The target is UPF0235 protein GXY02_03690, from an Actinomycetota bacterium.

Target sequence: MTQTRDGGLSLAVWVTPGAQRSALAGVVDGRLRVRLAAPPVEGRANAELVRFVAQELRVTPRAVSLSAGGRSRRKLLHVAGVTLDDARRRLGL

Starting nanobody, numbered sequentially along the chain: QVQLQESGGGLVQAGGSLRLSCAASGRTISDYVMGWYRQAPGKERELVATITPSGSTIYADSVRGRFTIARDNAKNTVYLQMNSLNPEDTAVYYCNARDYPLPGGGASDYWGQGTQVTVSS

Backbone model:
Amino acid sequence: MTQTRDGGLSLAVWVTPGAQRSALAGVVDGRLRVRLAAPPVEGRANAELVRFVAQELRVTPRAVSLSAGGRSRRKLLHVAGVTLDDARRRLGL
Amino acid sequence: QVQLQESGGGLVQAGGSLRLSCAASGRTISDYVMGWYRQAPGKERELVATITPSGSTIYADSVRGRFTIARDNAKNTVYLQMNSLNPEDTAVYYCNARDYPLPGGGASDYWGQGTQVTVSS
């Protein structure tokens, strides 16, 4: 994950839908692995991803947006209002 | 303020298991990111495992599949179950608690004093 020029955060993730609960599943090749408690249906999986990331980073859901990969398991999120250092701390990295 | 006390270290033969405990006092740990770190002689302290308030876990590649971090908020305690130990796991193991940043203030880290784990062949 990287600091963006607008002071936000760019977060590369790999998503696995259909889990019993949403959870972080480590980092592989610089991507944050995320299991989602949502069916593998694009809108529902993306909504749960936004909700879960906002919860883990203690930001409002409006601060989290999907910037790429809407139909892909490889997604790029933008998170406003959190620094790289705070994000690493909150995610246990 | 949080105070952390590790226990459960000791000498164990390769292939064996140990369970480390980290008892917290002063404040409840339910909102903290808790972690285990280790430092071998002549090396820098390295992350072993972390667990978030929501229960998400991160492991170092070297311990994945062998170590399990768990928290018990009712006992204000964090555990590290270490299985299939090898001599490369020999280190002092430290418990860590990460506070969240506050408006206008920095984040605080809290550390235990450490517990020695020695794995003999």
């Amino acid at each position: 994950m990287t600091q963006t020029r607008d002071g936000g955060l760019s977060l590369a993730v790999w998503v696995t839908p259909g889990a019993q609960r949403s959870a972080l599943a480590g980092v592989v090749d610089g991507r944050l692995r995320v299991r989602l408690a949502a069916p593998p249906v694009e809108g529902r999986a993306n909504a749960e991803l936004v909700r879960f990331v906002a919860q883990e980073l203690r930001v409002t859901p409006r601060a989290v947006s999907l910037s790429a990969g809407g139909r892909s398991r490889r997604k790029l999120l933008h998170v406003a209002g959190v620094t790289l250092d705070d994000a690493r701390r909150r995610l246990g990295l | 303020q949080v105070q952390l006390q590790e226990s459960g270290g000791g000498l164990v033969q390769a292939g064996g298991s140990l369970r480390l405990s980290c008892a917290a006092s002063g404040r409840t740990i339910s909102d903290y990111v808790m972690g285990w770190y280790r430092q071998a002689p002549g090396k820098e302290r390295e992350l072993v495992a972390t667990i978030t308030p929501s229960g998400s876990t991160i492991y170092a590649d070297s311990v994945r599949g062998r170590f399990t971090i768990a928290r018990d908020n009712a006992k204000n305690t964090v555990y590290l179950q270490m299985n299939s130990l090898n001599p490369e796991d020999t280190a002092v193991y430290y418990c860590n608690a990460r506070d969240y940043p506050l408006p206008g203030g920095g984040a605080s880290d809290y550390w235990g004093q450490g517990t020695q784990v020695t794995v003999s062949s």

All structures and binding effects described here are computed, not measured.

## Step 1: D99P

The first substitution, D99P, is in CDR3 of the binder. It is likely neutral for binding the target relative to the template, which at this point is the starting design. In the template, the backbone of D99 hydrogen-bonds to the target's R89. P99 only grazes that arginine, and the nearby binder residues A107 and S108 also lose their contacts with it, while R98 gains contact with G92. The binder's D109 still forms its salt bridge with R89, which may be why removing a second acidic residue costs so little. The template stays as it is, with D99.

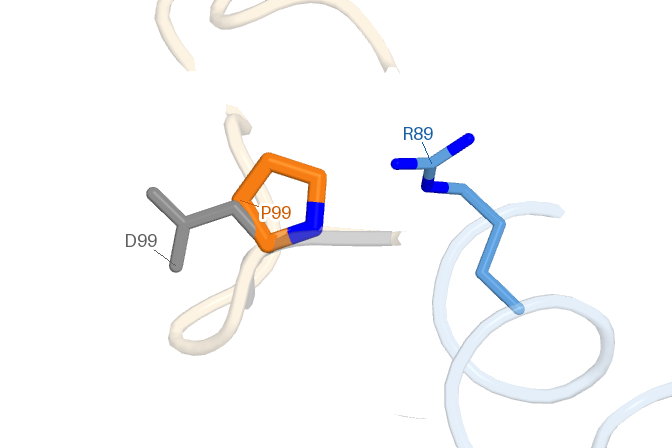
Close-up of D99P with the target's R89; the old side chain is gray, the new one orange and the target residue blue. Dashes in these pictures mark polar contacts in a single prediction; the description keeps to bonds found in a majority of the models.

## Step 2: G55P and D99P

D99P returns, now together with G55P in CDR2. Once both are in the sequence, affinity is predicted to be far higher. G55 in the template hardly reaches the target's R21, whereas P55 lies against it and adds a backbone hydrogen bond. P99 keeps the backbone hydrogen bond to R89 that D99 makes. Proline offers R21 more surface than glycine, which has no side chain, and this probably contributes. Since D99P alone is neutral in step 1, the gain appears to need G55P, though P99 may still help alongside it. Both substitutions enter the template.

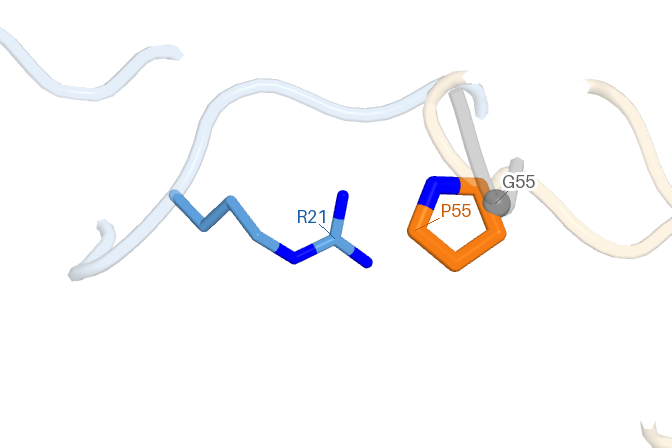
Close-up of G55P with the target's R21.

## Step 3: T50V and P55K

Both substitutions fall in CDR2: T50V at its start, and P55K at the position just changed. My guess is that the pair weakens binding greatly. In the template, the side chain of T50 hydrogen-bonds to the backbone of the target's G92 and rests against that residue, while P55 covers R21. The model finds no reliable placement for the variant, so its new contacts cannot be read. Valine cannot form threonine's side-chain hydrogen bond, and lysine brings a positive charge towards R21; either could be at fault, and the step does not separate them. The template keeps T50 and P55.

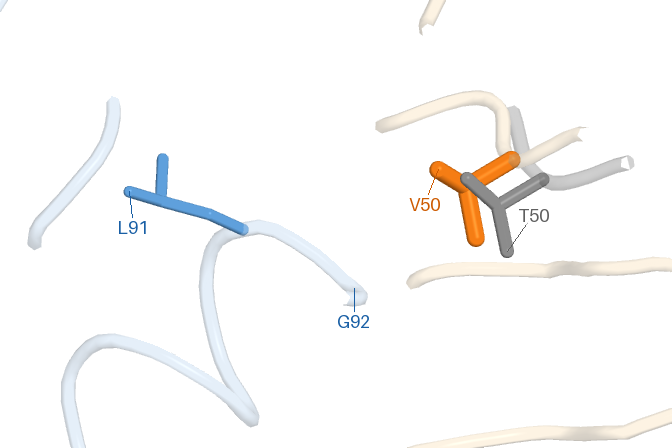
Close-up of T50V with the target's L91 and G92.

## Step 4: P55G and A107G

P55G restores the original glycine in CDR2, and A107G trims a small side chain in CDR3. Together they are likely, relative to the template, strongly detrimental to binding the target. P55 loses both its backbone hydrogen bond to R21 and its cover of that residue, leaving G55 with only slight contact. At position 107, the backbone hydrogen bond to the target's R89 also disappears. The loss of proline's surface over R21 fits the gain seen in step 2, but A107G may share the blame. Neither substitution is kept.

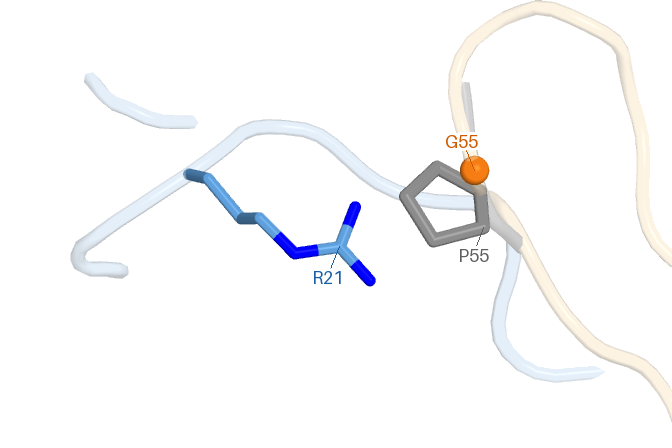
Close-up of P55G with the target's R21.

## Step 5: T52V and S54Y

These two substitutions sit close together in CDR2. Once T52V and S54Y are in the sequence, affinity is predicted to be far lower. T52 in the template lies at the edge of contact with the target's E56, R90, L91 and G92, and S54 hydrogen-bonds to E56. With both changed, the modelled interface is too uncertain to show what replaces these contacts. Tyrosine is much bulkier than serine and may not fit where S54 sits, although the effect of T52V cannot be told apart from it. The template is unchanged.

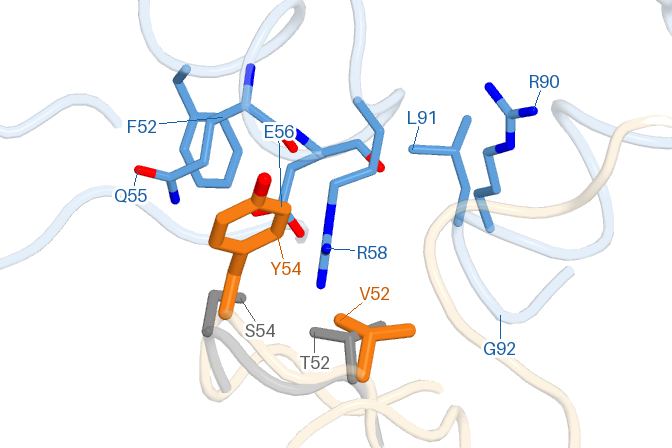
Close-up of T52V and S54Y, with the variant laid onto the earlier design's pose, and the target's F52, Q55, E56, R58, R90, L91 and G92.

## Step 6: V33L and Y100N

V33L is in CDR1 and Y100N in CDR3. My guess is that the two together weaken binding by a large margin. V33 rests against the target's R90, and Y100 lays its aromatic ring against R58. No dependable arrangement emerges for the variant, so the fate of either contact is unknown. Asparagine is smaller than tyrosine and has no aromatic ring to set against an arginine, which is a plausible part of the loss; V33L is a milder change in character, but it is not tested alone. V33 and Y100 remain in the template.

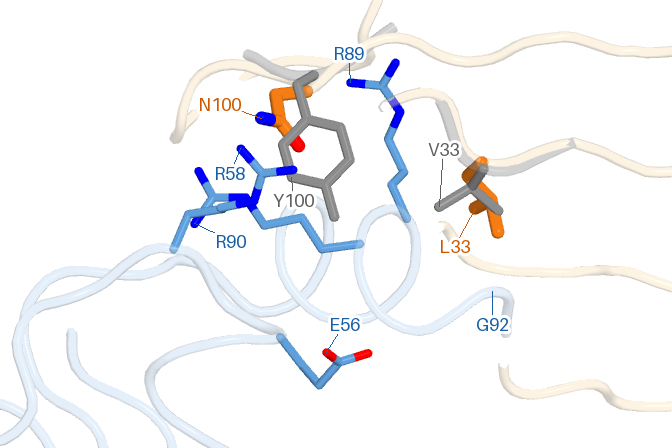
Close-up of V33L and Y100N, with the variant laid onto the earlier design's pose, and the target's E56, R58, R89, R90 and G92.

## Step 7: T52R

T52R revisits the middle of CDR2, this time as a single substitution. It is likely, relative to the template, strongly detrimental to binding the target. T52 makes only light contact with the target's E56, R90, L91 and G92, yet the position does not appear to tolerate arginine: the variant has no trustworthy modelled interface. Arginine is long and positively charged, so crowding or repulsion from R90 may outweigh any attraction to E56. The template retains T52.

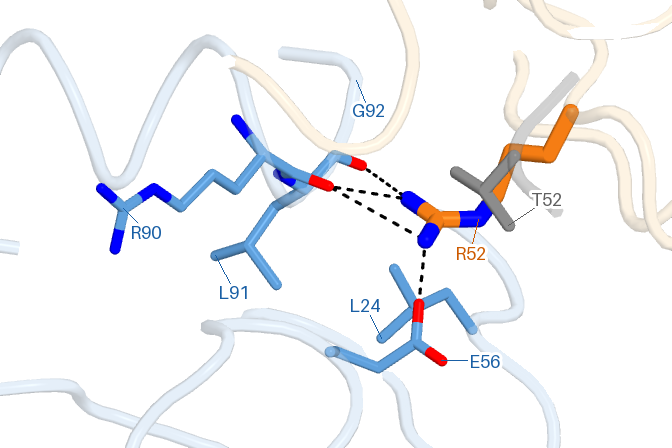
Close-up of T52R with the target's L24, E56, R90, L91 and G92.

## Step 8: P99L

P99L alters the CDR3 proline introduced in step 2. Once it is in the sequence, affinity is predicted to be far lower. P99 holds the target's R89 through a backbone hydrogen bond, and the model gives no firm position for L99 in its place. Leucine also has a backbone that could hydrogen-bond, so the known contacts do not explain why the drop is so large. P99 stays in the template.

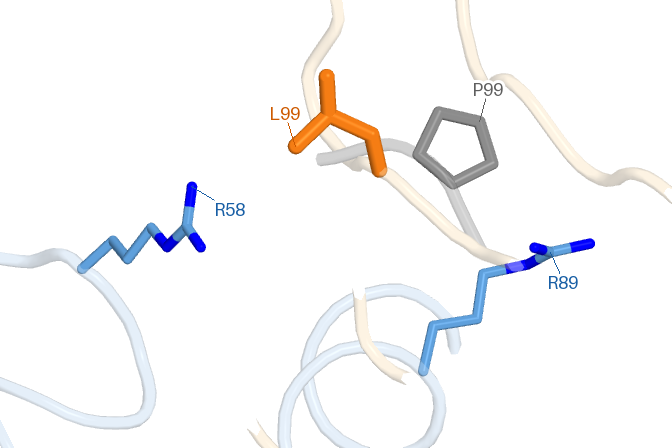
Close-up of P99L with the target's R58 and R89.

## Step 9: P55G and Y100F

Here P55G is paired with Y100F, which removes the tyrosine hydroxyl in CDR3 but keeps the ring. My guess is that the pair weakens binding greatly. As in step 4, G55 gives up the backbone hydrogen bond and the surface that P55 provides to R21. F100, by contrast, still lies against R58 and also reaches R90. The lost contact at R21 is therefore the likelier source of the harm, though Y100F is not isolated. Both substitutions are set aside.

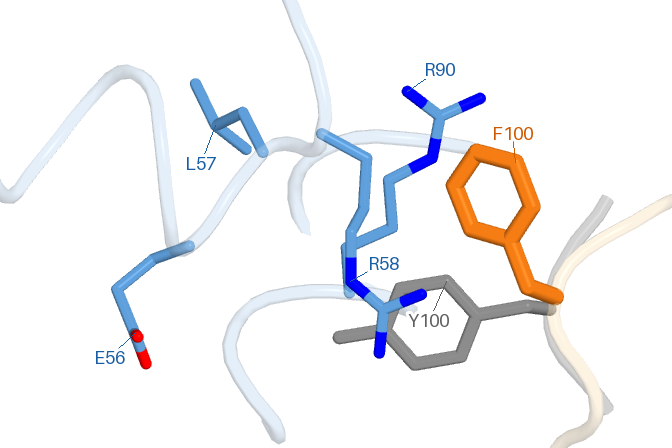
Close-up of Y100F with the target's E56, L57, R58 and R90.

## Step 10: S54K

S54K places a long, positively charged side chain in CDR2, where S54 hydrogen-bonds to the target's E56. It is likely, relative to the template, strongly detrimental to binding the target. On charge alone, lysine should suit a glutamate, but the model does not settle on how the variant sits. The greater size of lysine may be the problem, which would also fit the poor result with tyrosine here in step 5. S54 is retained.

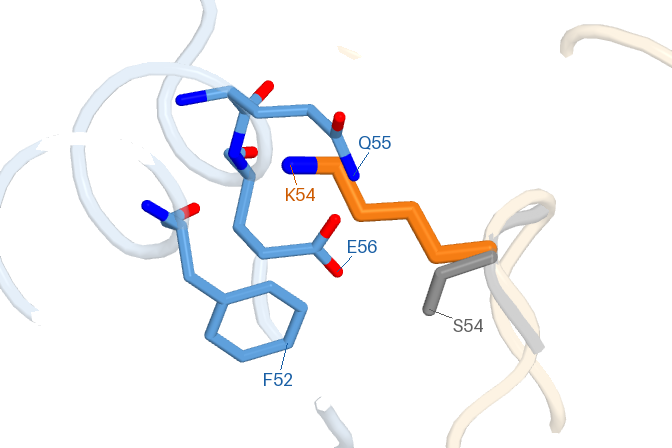
Close-up of S54K, with the variant laid onto the earlier design's pose, and the target's F52, Q55 and E56.

## Step 11: R98E and P99R

These neighbouring CDR3 substitutions reverse one charge and add another. Once R98E and P99R are in the sequence, affinity is predicted to be far lower. The side chain of R98 hydrogen-bonds to the backbone of the target's R88, R89 and L93 and lies along R89 and G92, while P99 makes a backbone hydrogen bond to R89. None of this can be traced in the variant, whose placement is unreliable. Glutamate is shorter than arginine and may not span the same contacts, but R99, a new positive charge near R89, could be equally harmful. The template keeps R98 and P99.

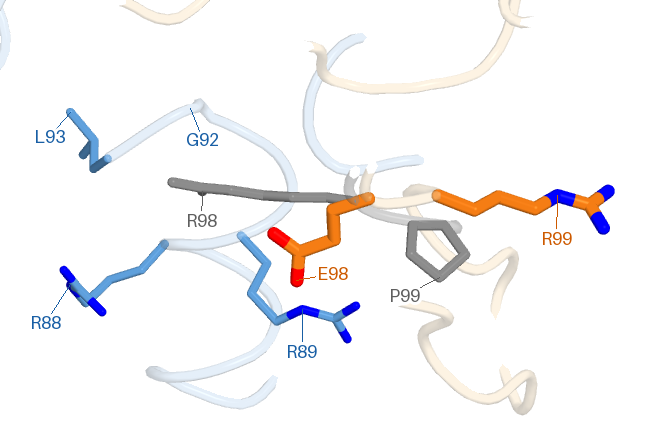
Close-up of R98E and P99R, with the variant laid onto the earlier design's pose, and the target's R88, R89, G92 and L93.

## Step 12: T57A

T57A shortens a side chain near the end of CDR2. My guess is that it strengthens binding, by a clear but not large margin. T57 has only marginal contact with the target's L24, and A57 has the same, so the contacts do not explain the improvement. T57A joins the template, alongside P55 and P99.

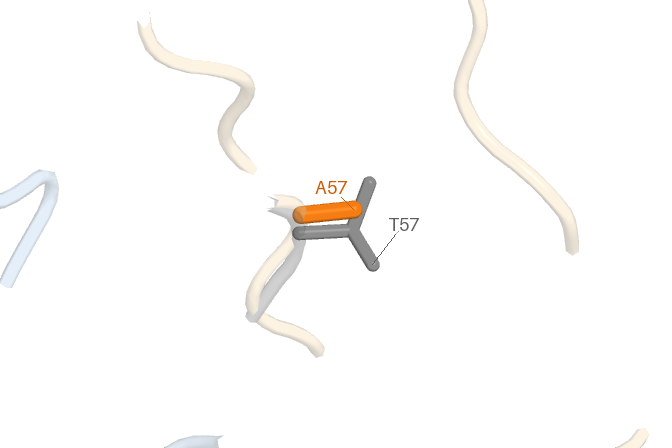
Close-up of T57A, with no target residue near enough to be drawn.

## Step 13: I58F and Y100H

I58F enlarges a hydrophobic residue of CDR2, and Y100H exchanges one ring for a smaller, more polar one in CDR3. The pair is likely, relative to the template, detrimental to binding the target. F58 keeps I58's contact with G26 and adds L93. Y100 lies against R58 and R90; H100 instead hydrogen-bonds to R58 and gives up that broad contact. R98 also comes close to the like-charged R89, while P101 now touches R90. The loss of tyrosine's larger ring surface is a reasonable suspect, but I58F is not cleared. Neither change is adopted.

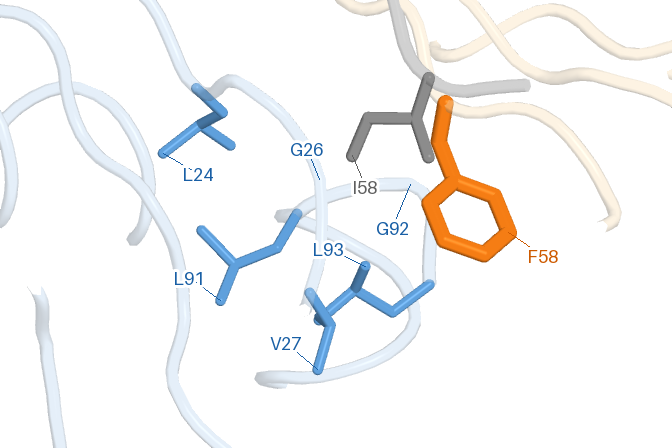
Close-up of I58F with the target's L24, G26, V27, L91, G92 and L93.

## Step 14: I58L

I58L exchanges one hydrophobic side chain for another of the same size. Once it is in the sequence, affinity is predicted to be essentially unchanged. I58 rests on the target's G26; L58 does too, and also meets L24 and G92. This wider contact brings no predicted gain, perhaps because the two side chains are so alike in size and polarity. I58 remains in the template.

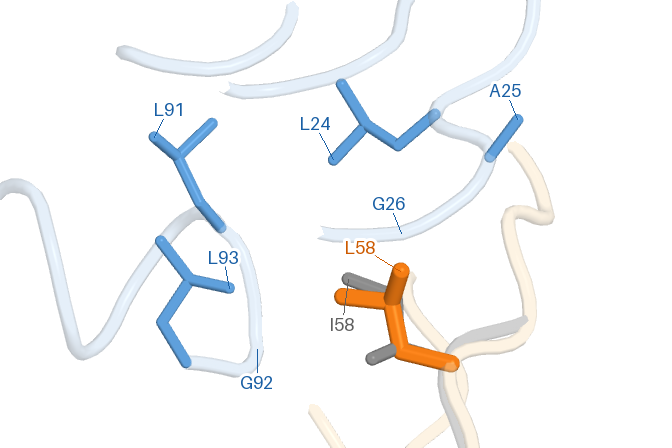
Close-up of I58L with the target's L24, A25, G26, L91, G92 and L93.

## Step 15: S56D and A57H

Both substitutions are in CDR2, and A57H acts on the alanine gained in step 12. My guess is that together they weaken binding greatly. S56 lies against the target's A23 and L24, and its side chain hydrogen-bonds to the backbone of L24; A57 is at the margin of L24. The variant's interface cannot be modelled with any certainty. Aspartate puts a negative charge beside nonpolar side chains, which may be unfavorable, but the bulkier H57 could contribute as much. S56 and A57 stay.

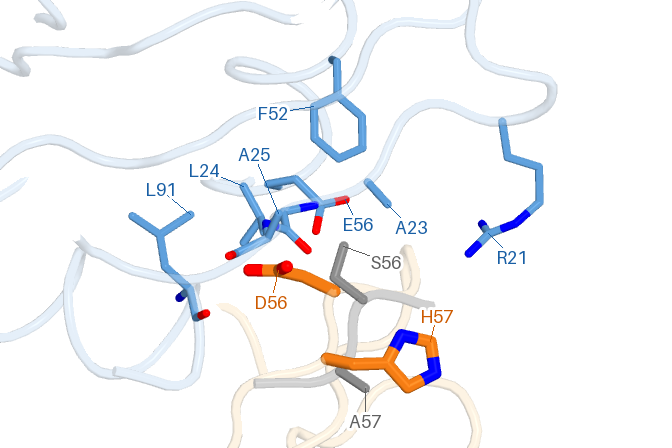
Close-up of S56D and A57H, with the variant laid onto the earlier design's pose, and the target's R21, A23, L24, A25, F52, E56 and L91.

## Step 16: S54G and P99L

S54G removes a CDR2 side chain, and P99L reappears in CDR3. The pair is likely, relative to the template, strongly detrimental to binding the target. S54 hydrogen-bonds to E56, and P99 has slight contact with R89; neither can be followed into the variant, which has no well-defined placement. Glycine has no side chain with which to replace serine's polar group. However, P99L alone is already strongly unfavorable in step 8, so this result says little about S54G. The template is unaltered.

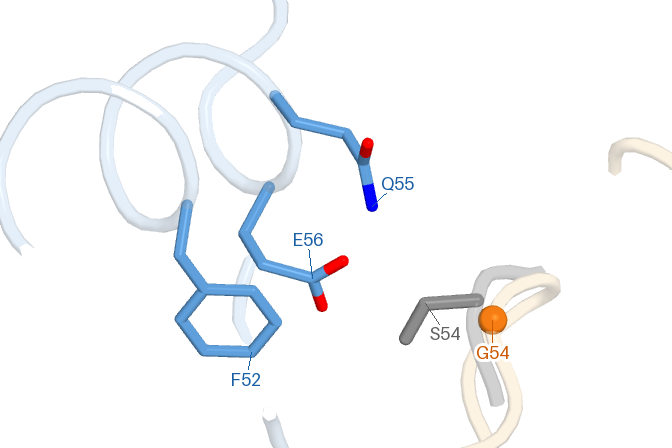
Close-up of S54G with the target's F52, Q55 and E56.

## Step 17: I58L and L102P

I58L returns in CDR2, joined by L102P in CDR3. Once both are in the sequence, affinity is predicted to be higher, by a plain margin. L58 spreads over the target's L24, A25, G26, G92 and L93, where I58 meets only G26. Position 102 has no lasting contact with the target before or after the change. Because I58L alone is neutral in step 14, the gain seems to depend on L102P, by itself or in combination, and the contacts do not show how. Both substitutions enter the template.

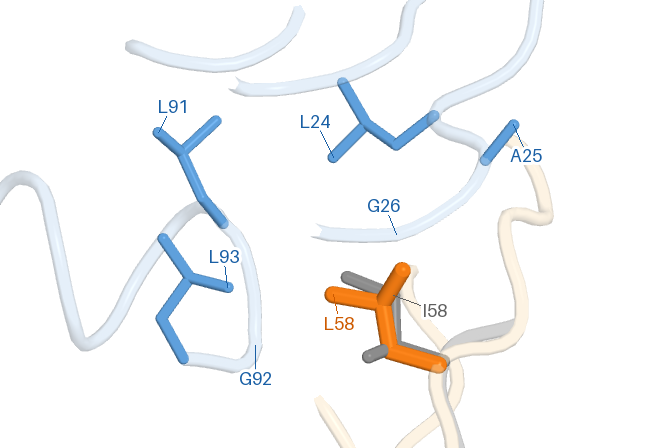
Close-up of I58L with the target's L24, A25, G26, L91, G92 and L93.

## The resulting design

The best design overall is the product of step 17. It carries G55P, T57A, I58L, D99P and L102P, and its predicted binding is far better than that of the starting nanobody.

Final design: QVQLQESGGGLVQAGGSLRLSCAASGRTISDYVMGWYRQAPGKERELVATITPSPSALYADSVRGRFTIARDNAKNTVYLQMNSLNPEDTAVYYCNARPYPPPGGGASDYWGQGTQVTVSS

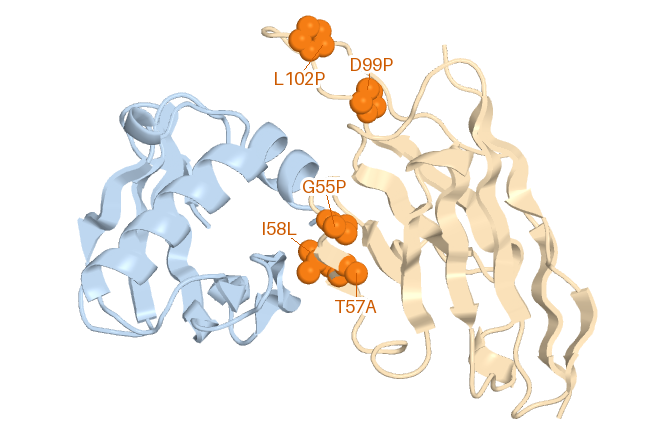
The whole final complex, with the target in pale blue, the binder in pale orange and the side chains that differ from the start as orange spheres.

## What this target wants from a binder

The predictions favor a CDR2 that fits closely against the strand around L24 to G26 and the chain end at G92 and L93. Position 50 carries a threonine that hydrogen-bonds to the backbone of G92, and position 56 a serine that does the same at L24; small polar side chains suit both, though each was replaced only in company. Position 54 favors a small serine beside E56, and the larger lysine fails there even alone. Position 52 should not carry arginine. Position 55 favors proline against R21: both returns to glycine coincide with large predicted losses, though never in isolation. Position 58 accepts isoleucine or leucine about equally, and alanine is preferred to threonine at 57.

In CDR3, the predictions favor keeping R98, which reaches the backbone of R88, R89 and L93, and an aromatic residue at 100 against R58 and R90, with tyrosine the safest choice. D109 supplies a negative charge to R89. Proline suits position 99, where leucine is strongly disfavored, and proline at 102 seems to help for reasons the contacts do not reveal. In CDR1, V33 rests on R90 and is best left alone, since its only replacement was tested alongside another change.

The general caution is to avoid adding positive charge near the target's arginines, or bulk where CDR2 sits close. Extra contact is not a reliable guide by itself: leucine at 58 touches more of the target without a predicted gain of its own, while the helpful changes at 57 and 102 add no visible contact.